Side-chain changes in a minibinder for a type II secretion protein E domain

The binder covers a largely hydrophobic, leucine-rich surface of strands and loops, with a glutamine and an arginine offering polar contacts. This surface belongs to a bacterial type II secretion system protein E domain-containing protein.

Target sequence: MVGEIRDAETAEIAVQAALTGHLVLSTLHTNDAAGAISRLLEMGVQDYLLSSSLLGVLAQRLVRRLCPACRKEVAFAGLDVTAAELELQNSNGVQNVWEATGCEACNHTGYLGRVGIFELLPATSEICKVIVQRADAGTIRNLAVRQGMRLLRDDGWDKVRQGVTTLAELLRVTREEA

The starting binder, 68 residues long: GNKIFVDVEEDEDSVEKDIKVEREDDESVVVPMWKNGKMSLEEWVELYIEALEEGIEEHEERRRRHHQ

Computed backbone of the complex, before any changes:
């Protein structure tokens, strides 16, 4: 078992363990799934080794889950943020989302617990080919999107529309500002 | 930083029982290919998310007890 990958030695150990028939999970602090691949290459993991041993990357963010007892529907058009800020898909025709209010059940925070939002990048043969070519993260990401990868913001937006969490929470974990 | 610990048994029949997520954080999880395994990426993701949700629930329970 390998925890957080911080250096090339730890990354290579995780890859070698996978090649011996053990499924070993490792984590990286990256903005998206393609960034994890680029980070491993930058840390010195050899491209042919990574391409032969990678099943996929699962990027995750944790957002607060809306309290079901007091969440409140609000008009999407009345919010101060725009879909363009998040480059949201399928925002046309959306009428309502939910916001946090606060009650005794949630200790007045409006939220109870957390939920994950995810972006899964499968190591398809085409992805592995561009890894061996040392393509940058943007190239990898664009190829994965063309293959049907849903972004963190897409998965998060679904959960916002379902009332699982808020747009504010999605913005917090997907908006990168310098 | 925070770490996610996931332990997968070598025996194909007990993979679900060994996935544990002790810390939940904003991270990318690298899933290496399992040459001798029979689990698809989709199957692994389902088990991982289940383990993550169980870990979140356990951490929420500990926080409530500590908050006393």
């Amino acid at each position: 078992m390998v925890g957080e990958i911080r250096d090339a030695e730890t990354a290579e150990i995780a890859v070698q363990a996978a090649l011996t028939g053990h499924l070993v999970l490792s984590t990286l602090h990256t903005n998206d799934a393609a960034g994890a691949i680029s980070r491993l290459l930058e840390m010195g993991v050899q491209d042919y080794l990574l391409s032969s041993s990678l099943l996929g990357v699962l990027a995750q963010r944790l957002v607060r889950r809306l309290c079901p007892a007091c969440r409140k529907e609000v008009a999407f058009a009345g919010l101060d943020v725009t879909a363009a800020e998040l480059e949201l898909q399928n925002s046309n025709g959306v009428q309502n989302v939910w916001e946090a209010t606060g009650c005794e059940a949630c200790n007045h925070t409006g939220y109870l617990g957390r939920v994950g939002i995810f972006e899964l990048l499968p190591a398809t043969s085409e992805i592995c080919k561009v890894i061996v070519q040392r393509a940058d993260a943007g190239t990898i990401r664009n190829l994965a999107v063309r293959q049907g990868m849903r972004l963190l913001r897409d998965d998060g937006w679904d959960k916002v529309r379902q009332g699982v969490t808020t747009l504010a929470e999605l913005l917090r974990v997907t908006r990168e500002e310098a | 930083g925070n770490k996610i610990f996931v332990d997968v048994e070598e025996d194909e029949d007990s993979v679900e029982k060994d996935i544990k997520v002790e810390r939940e954080d904003d991270e990318s999880v690298v899933v290496p290919m399992w040459k001798n395994g029979k689990m698809s990426l989709e199957e692994w993701v389902e088990l991982y998310i289940e383990a993550l949700e169980e870990g979140i629930e356990e951490h929420e329970e500990r926080r409530r007890r500590h908050h006393q």

All structures and binding outcomes here come from computation rather than measurement. Each candidate alters the incumbent, the best design so far, and arrows always mark changes in the binder.

Could V31→H boost binding to the target? No, it is predicted to reduce it. V31, in the binder's third strand, rests against target L25, while the histidine variant cannot be placed reliably. A polar ring may suit this greasy patch poorly.

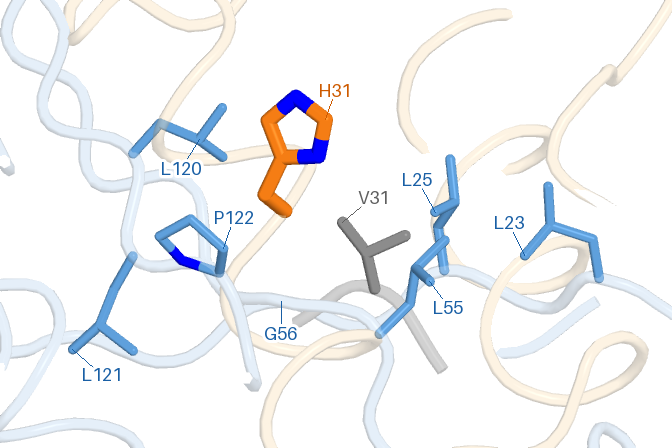
V31→H overlaid on the earlier pose near target L23, L25 and L55, with the old side chain gray, the new one orange and target residues blue. Each close-up shows one of several predicted models, with close polar atoms joined by dashes; only those that persist from model to model count as bonds in the text.

Is binding worse or better with M33→F? Worse, by prediction. The binder's M33, also in the third strand, lies against target S53 and L54. Phenylalanine leaves the binding arrangement uncertain, perhaps because a rigid ring cannot adapt here as methionine does.

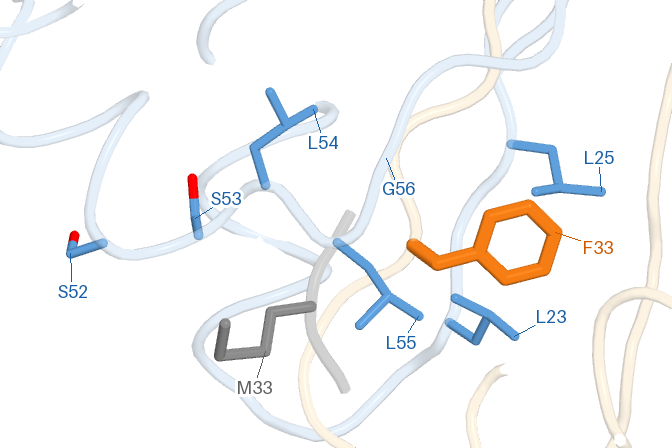
M33→F overlaid on the earlier pose, near target S53 and L54.

Would the V6→L candidate outcompete the incumbent? No, it is expected to lose. V6, in the binder's first strand, meets target L25. Leucine is also hydrophobic but longer, so crowding is possible, though there is no dependable pose to confirm it.

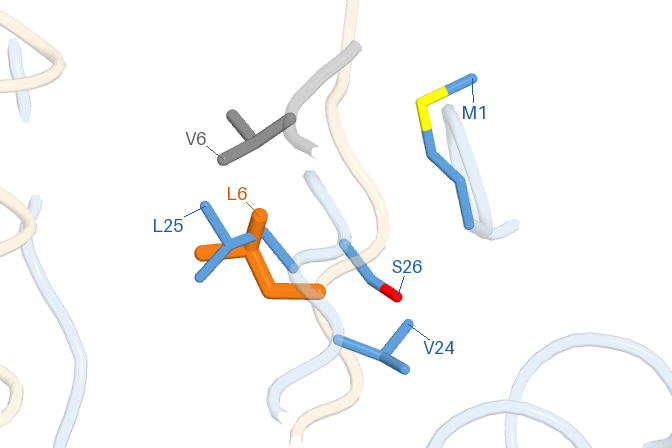
V6→L overlaid on the earlier pose, near target M1 and L25.

I'm curious: does V29→T leave the target more firmly bound? No, less firmly in the model. The binder's V29 grazes target strand residues including T27 and L58. Threonine swaps a methyl for a hydroxyl and keeps no consistent contact, but the whole binder sits differently, which obscures the cause.

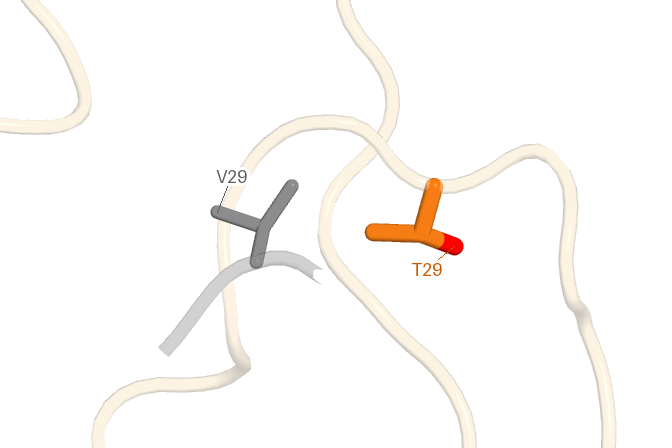
V29→T with the old binder overlaid on the new pose and no target residue near enough to draw.

Does F5→Y give better affinity than the incumbent has? No, predicted affinity is about equal, and the incumbent stays. This first-strand ring rests on target M1 but only brushes it as tyrosine. Elsewhere, binder W44 gains target L58 while binder V8 loses target L23, possibly an even trade.

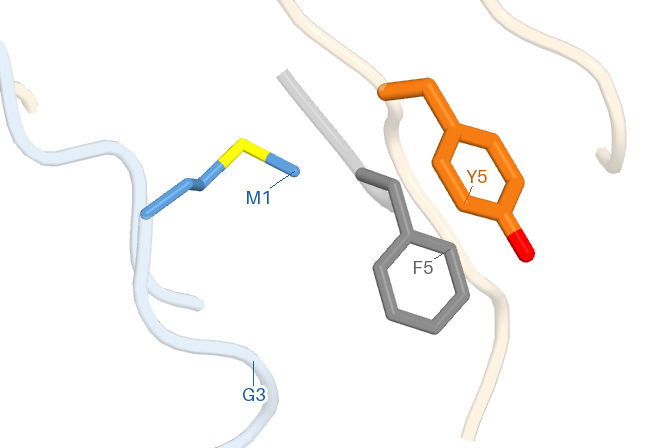
F5→Y beside target M1 and G3.

Is a candidate with N2→R and D26→Y worth synthesizing for tighter binding? No, it is predicted to bind worse. In the binder's loops, R2 gains a faint touch on target S53, while Y26 loses aspartate's light contacts with target Q60, R61 and L62. The binder shifts, and its first strand releases target L23 and L25. Neither change can be blamed alone.

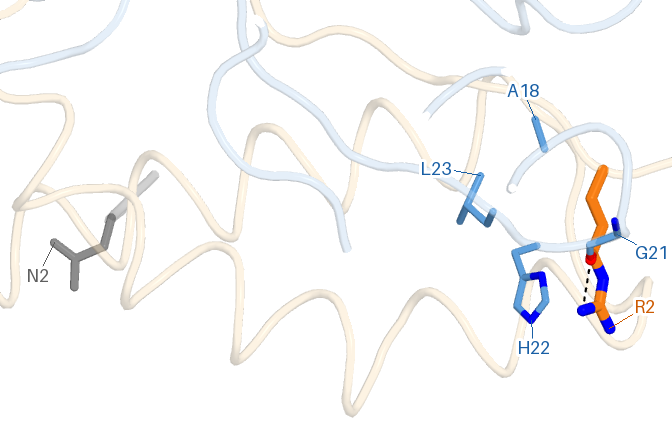
N2→R with the old binder overlaid on the new pose, showing target A18, G21, H22 and L23.

Could W44→L strengthen the binder's hold? Yes, predicted binding improves greatly, and this candidate becomes the incumbent. In the binder's helix, tryptophan leans on target L23 and L25, whereas leucine just skims target L23 and L55. The pose shifts, and binder S28, V29 and V30 gain hydrogen bonds involving the backbone with target H29, Q60 and L28. Removing bulk may let the third strand settle in, outweighing a lost salt bridge to target R114.

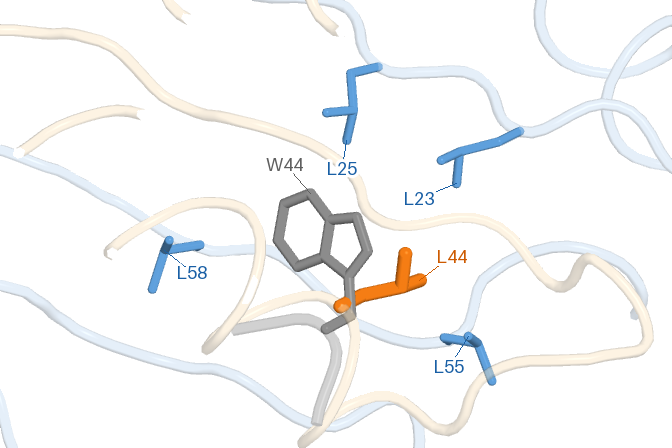
W44→L among target L23, L25, L55 and L58.

Is binding worse or better with E24→D and W34→R? It is computed to be worse. Binder position 24 has no lasting contact either way. The binder's loop residue W34 nestles among target V15, A18, V24, L40 and their neighbors, while arginine lies by target H22 and L23 and bonds to the target backbone at S53. Lost hydrophobic burial is a plausible cost, though the changes are not separated.

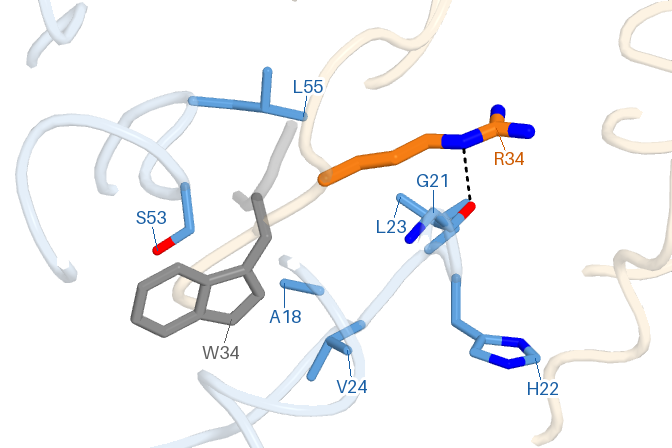
W34→R near target A18, H22, L23 and S53.

Would P32→F outcompete the incumbent? Plausibly not; the model has them evenly matched, so the incumbent stays. The binder's third-strand proline touches target L28. Phenylalanine, which has the backbone NH that proline lacks, pairs with the target backbone at L55 and G56 and covers target L25 and L58. The pose shifts and hydrogen bonds to target H29 and Q60 are lost, perhaps cancelling the gain.

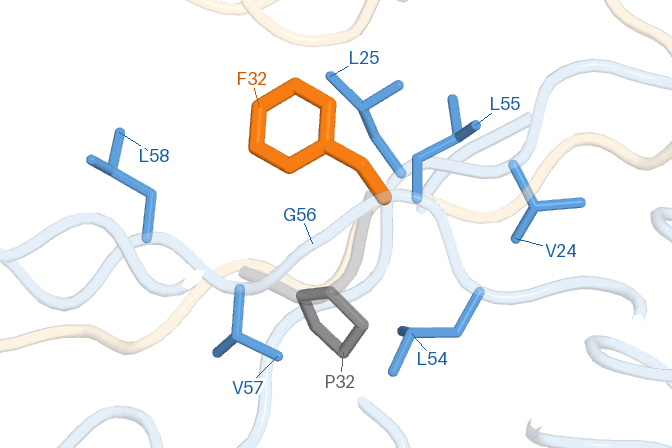
P32→F beside target L25, L55, G56 and L58.

Can you tell me whether R23→V with P32→F holds the target more firmly? Yes, more firmly by prediction, and both changes carry forward. The binder's loop arginine rests on target L62, while valine only grazes target L62 and R114. Binder F32 again trades target L28 for L25 and backbone bonds to L55 and G56. Since P32→F alone is level, R23→V appears to tip the balance in its company, though valine's sparse contacts do not show why.

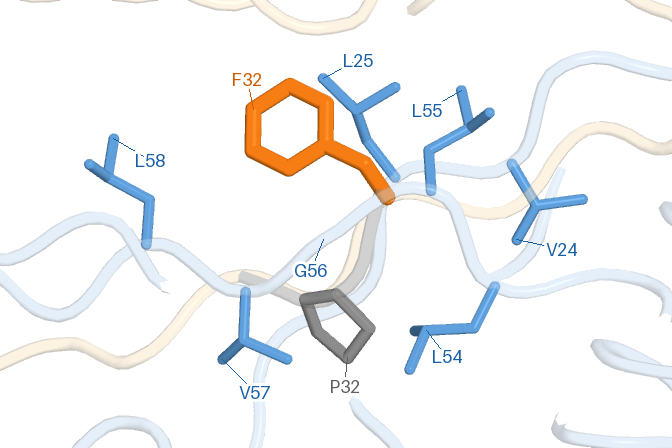
P32→F with target L25, L55 and G56.

Do V30→H and M33→P give better affinity? No, poorer predicted affinity. In the binder's third strand, H30 keeps a backbone bond to target L58 but loses valine's contact with target L25. M33 sits among target A14, V15, V24, S53 and L54, whereas proline reaches only target A18 and drops the backbone bond to target V24. Either change could be responsible.

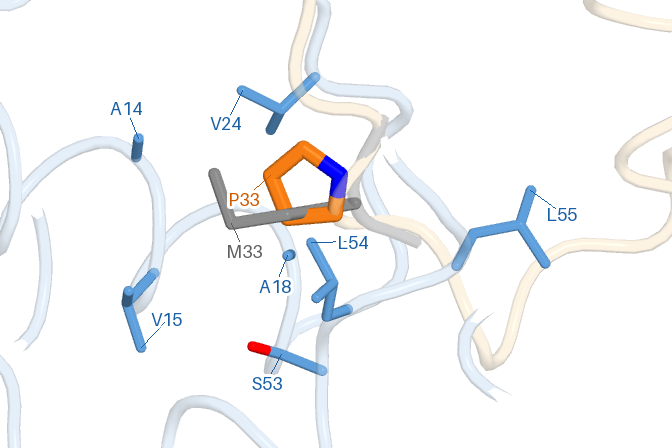
M33→P among target A14, V15, A18 and V24.

Is K17→V worth making if my goal is tighter binding? Yes, it is predicted to bind better and becomes the incumbent. Both side chains touch target L23 from the binder's second strand, so the contacts alone do not explain it. Valine favors strands and may be a better neighbor for leucine than charged lysine is.

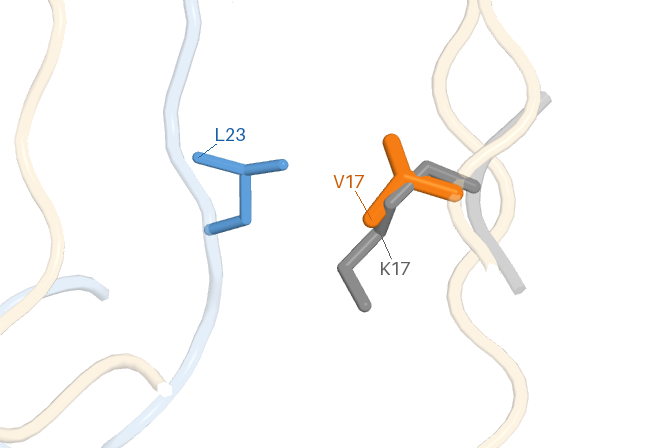
K17→V beside target L23.

Could M33→Y boost binding? No, modelled binding stays level, and methionine remains. Tyrosine keeps target A14, V15 and V24, exchanges target S53 and L54 for A18 and L40, and hydrogen-bonds to target S26. Binder V31 meanwhile loses target L28 and L40, so the ring may fit at a neighbor's expense.

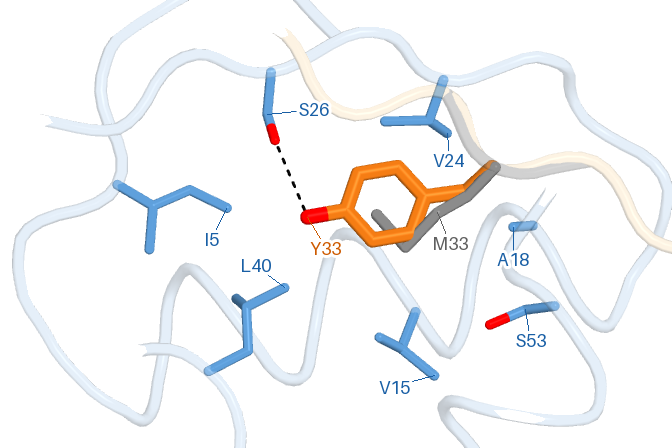
M33→Y among target V15, A18, V24, S26 and L40.

Is binding worse or better with E27→Y? Neither; the prediction is unchanged, and the incumbent stays. The binder's third-strand glutamate forms a salt bridge with target R61. Tyrosine instead lies against target R61 and V173 and hydrogen-bonds to the target backbone at R172, apparently a fair exchange.

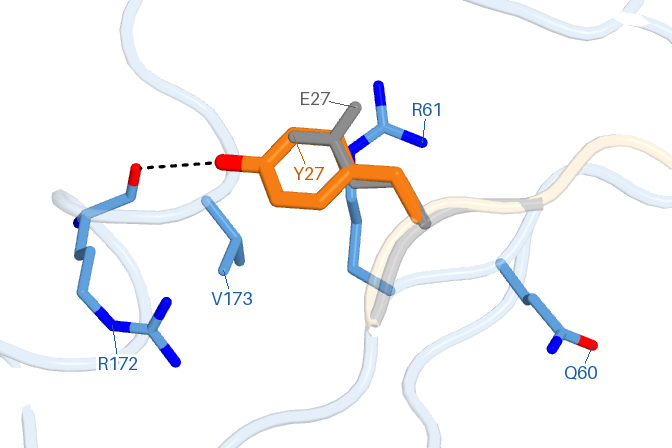
E27→Y near target R61, R172 and V173.

Would V31→I outcompete the incumbent? Plausibly not; they are computed to be evenly matched, and valine stays. Both residues bond to the target backbone at S26 and touch target L28, L40 and V57. The extra carbon finds no new partner, and binder D26 loses its salt bridge to target R172.

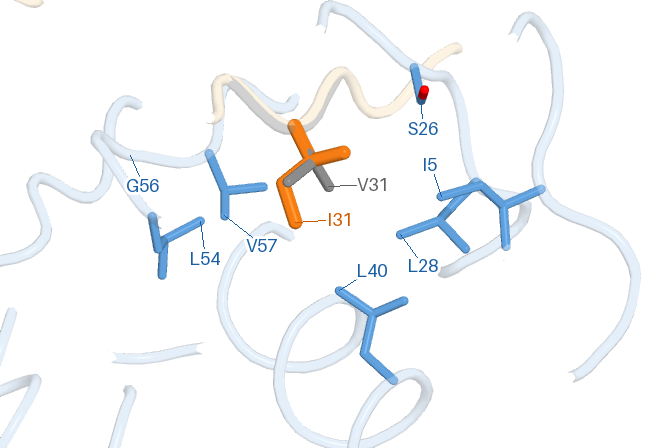
V31→I among target S26, L28, L40 and V57.

I wonder, does I19→K leave the target more firmly bound? No, far less firmly in the model. I19, in the binder's second strand, only skims target L25, and lysine makes no lasting contact. Yet binder V6 and V17 both lose target L23, and V6 loses target L25 too. Isoleucine may brace a hydrophobic cluster that a charge disrupts.

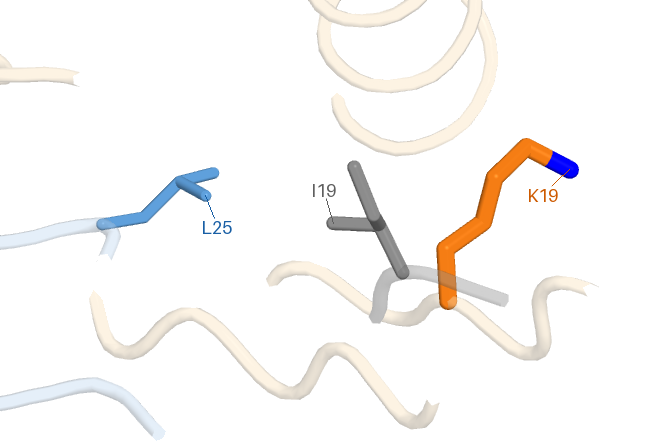
I19→K near target L25.

Do W34→R and L52→Y improve on the incumbent's affinity? No, predicted affinity is poorer. In the binder's loop, arginine keeps hydrogen bonds to target G21 and S53 but loses tryptophan's packing against target G21 and L55. In its helix, tyrosine adds target Q60 and L62 to leucine's contact with target F118, while binder D26 loses its bridge to target R172. Losing tryptophan may be the cost, but that change is never tested alone.

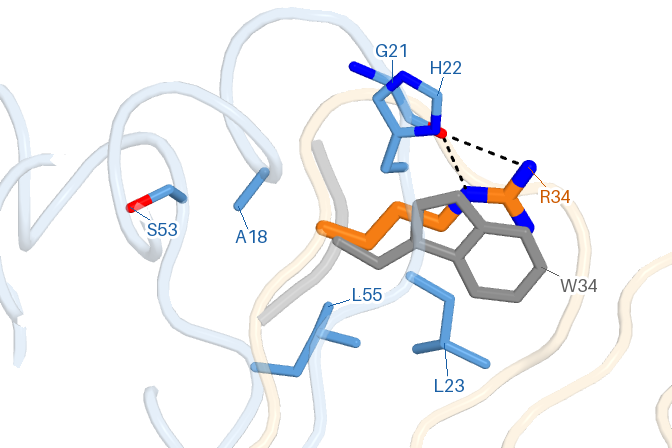
W34→R near target G21, H22, L23, S53 and L55.

Which design comes out best? The one carrying K17→V, R23→V, P32→F and W44→L, which is predicted to bind far better than the start, with a confidently modelled interface.

Its sequence: GNKIFVDVEEDEDSVEVDIKVEVEDDESVVVFMWKNGKMSLEELVELYIEALEEGIEEHEERRRRHHQ

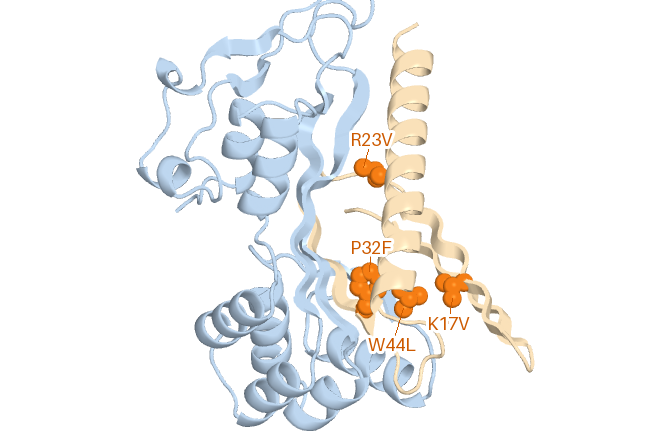
The final complex, with the target pale blue, the binder pale orange and side chains that differ from the start as orange spheres.

What does this target want from a binder? The predictions favor an extended segment, binder residues 26 to 35, whose backbone pairs with target strands on both sides. Hydrophobic binder side chains at 30 to 33 cover target V24, L25, L28 and L58, while binder I4, V6, V8 and V17 gather around target L23 and L25. The binder's helix adds aliphatic residues against target F118 and L120, a hydrogen bond from Y48 to target Q60, and does much better with leucine than tryptophan at 44. Acidic binder residues at 26, 27 and 60 meet target arginines, though tyrosine serves equally at 27.

The predictions also favor pairing binder V23 with F32 and keeping I19 and W34. They argue against lysine at binder position 19 and, in the starting design, against leucine at 6, threonine at 29, histidine at 31 and phenylalanine at 33, although tyrosine is tolerated at 33 in the later pose. Histidine at 30, proline at 33 and arginine at 34 also look best avoided, on the weaker evidence of paired changes.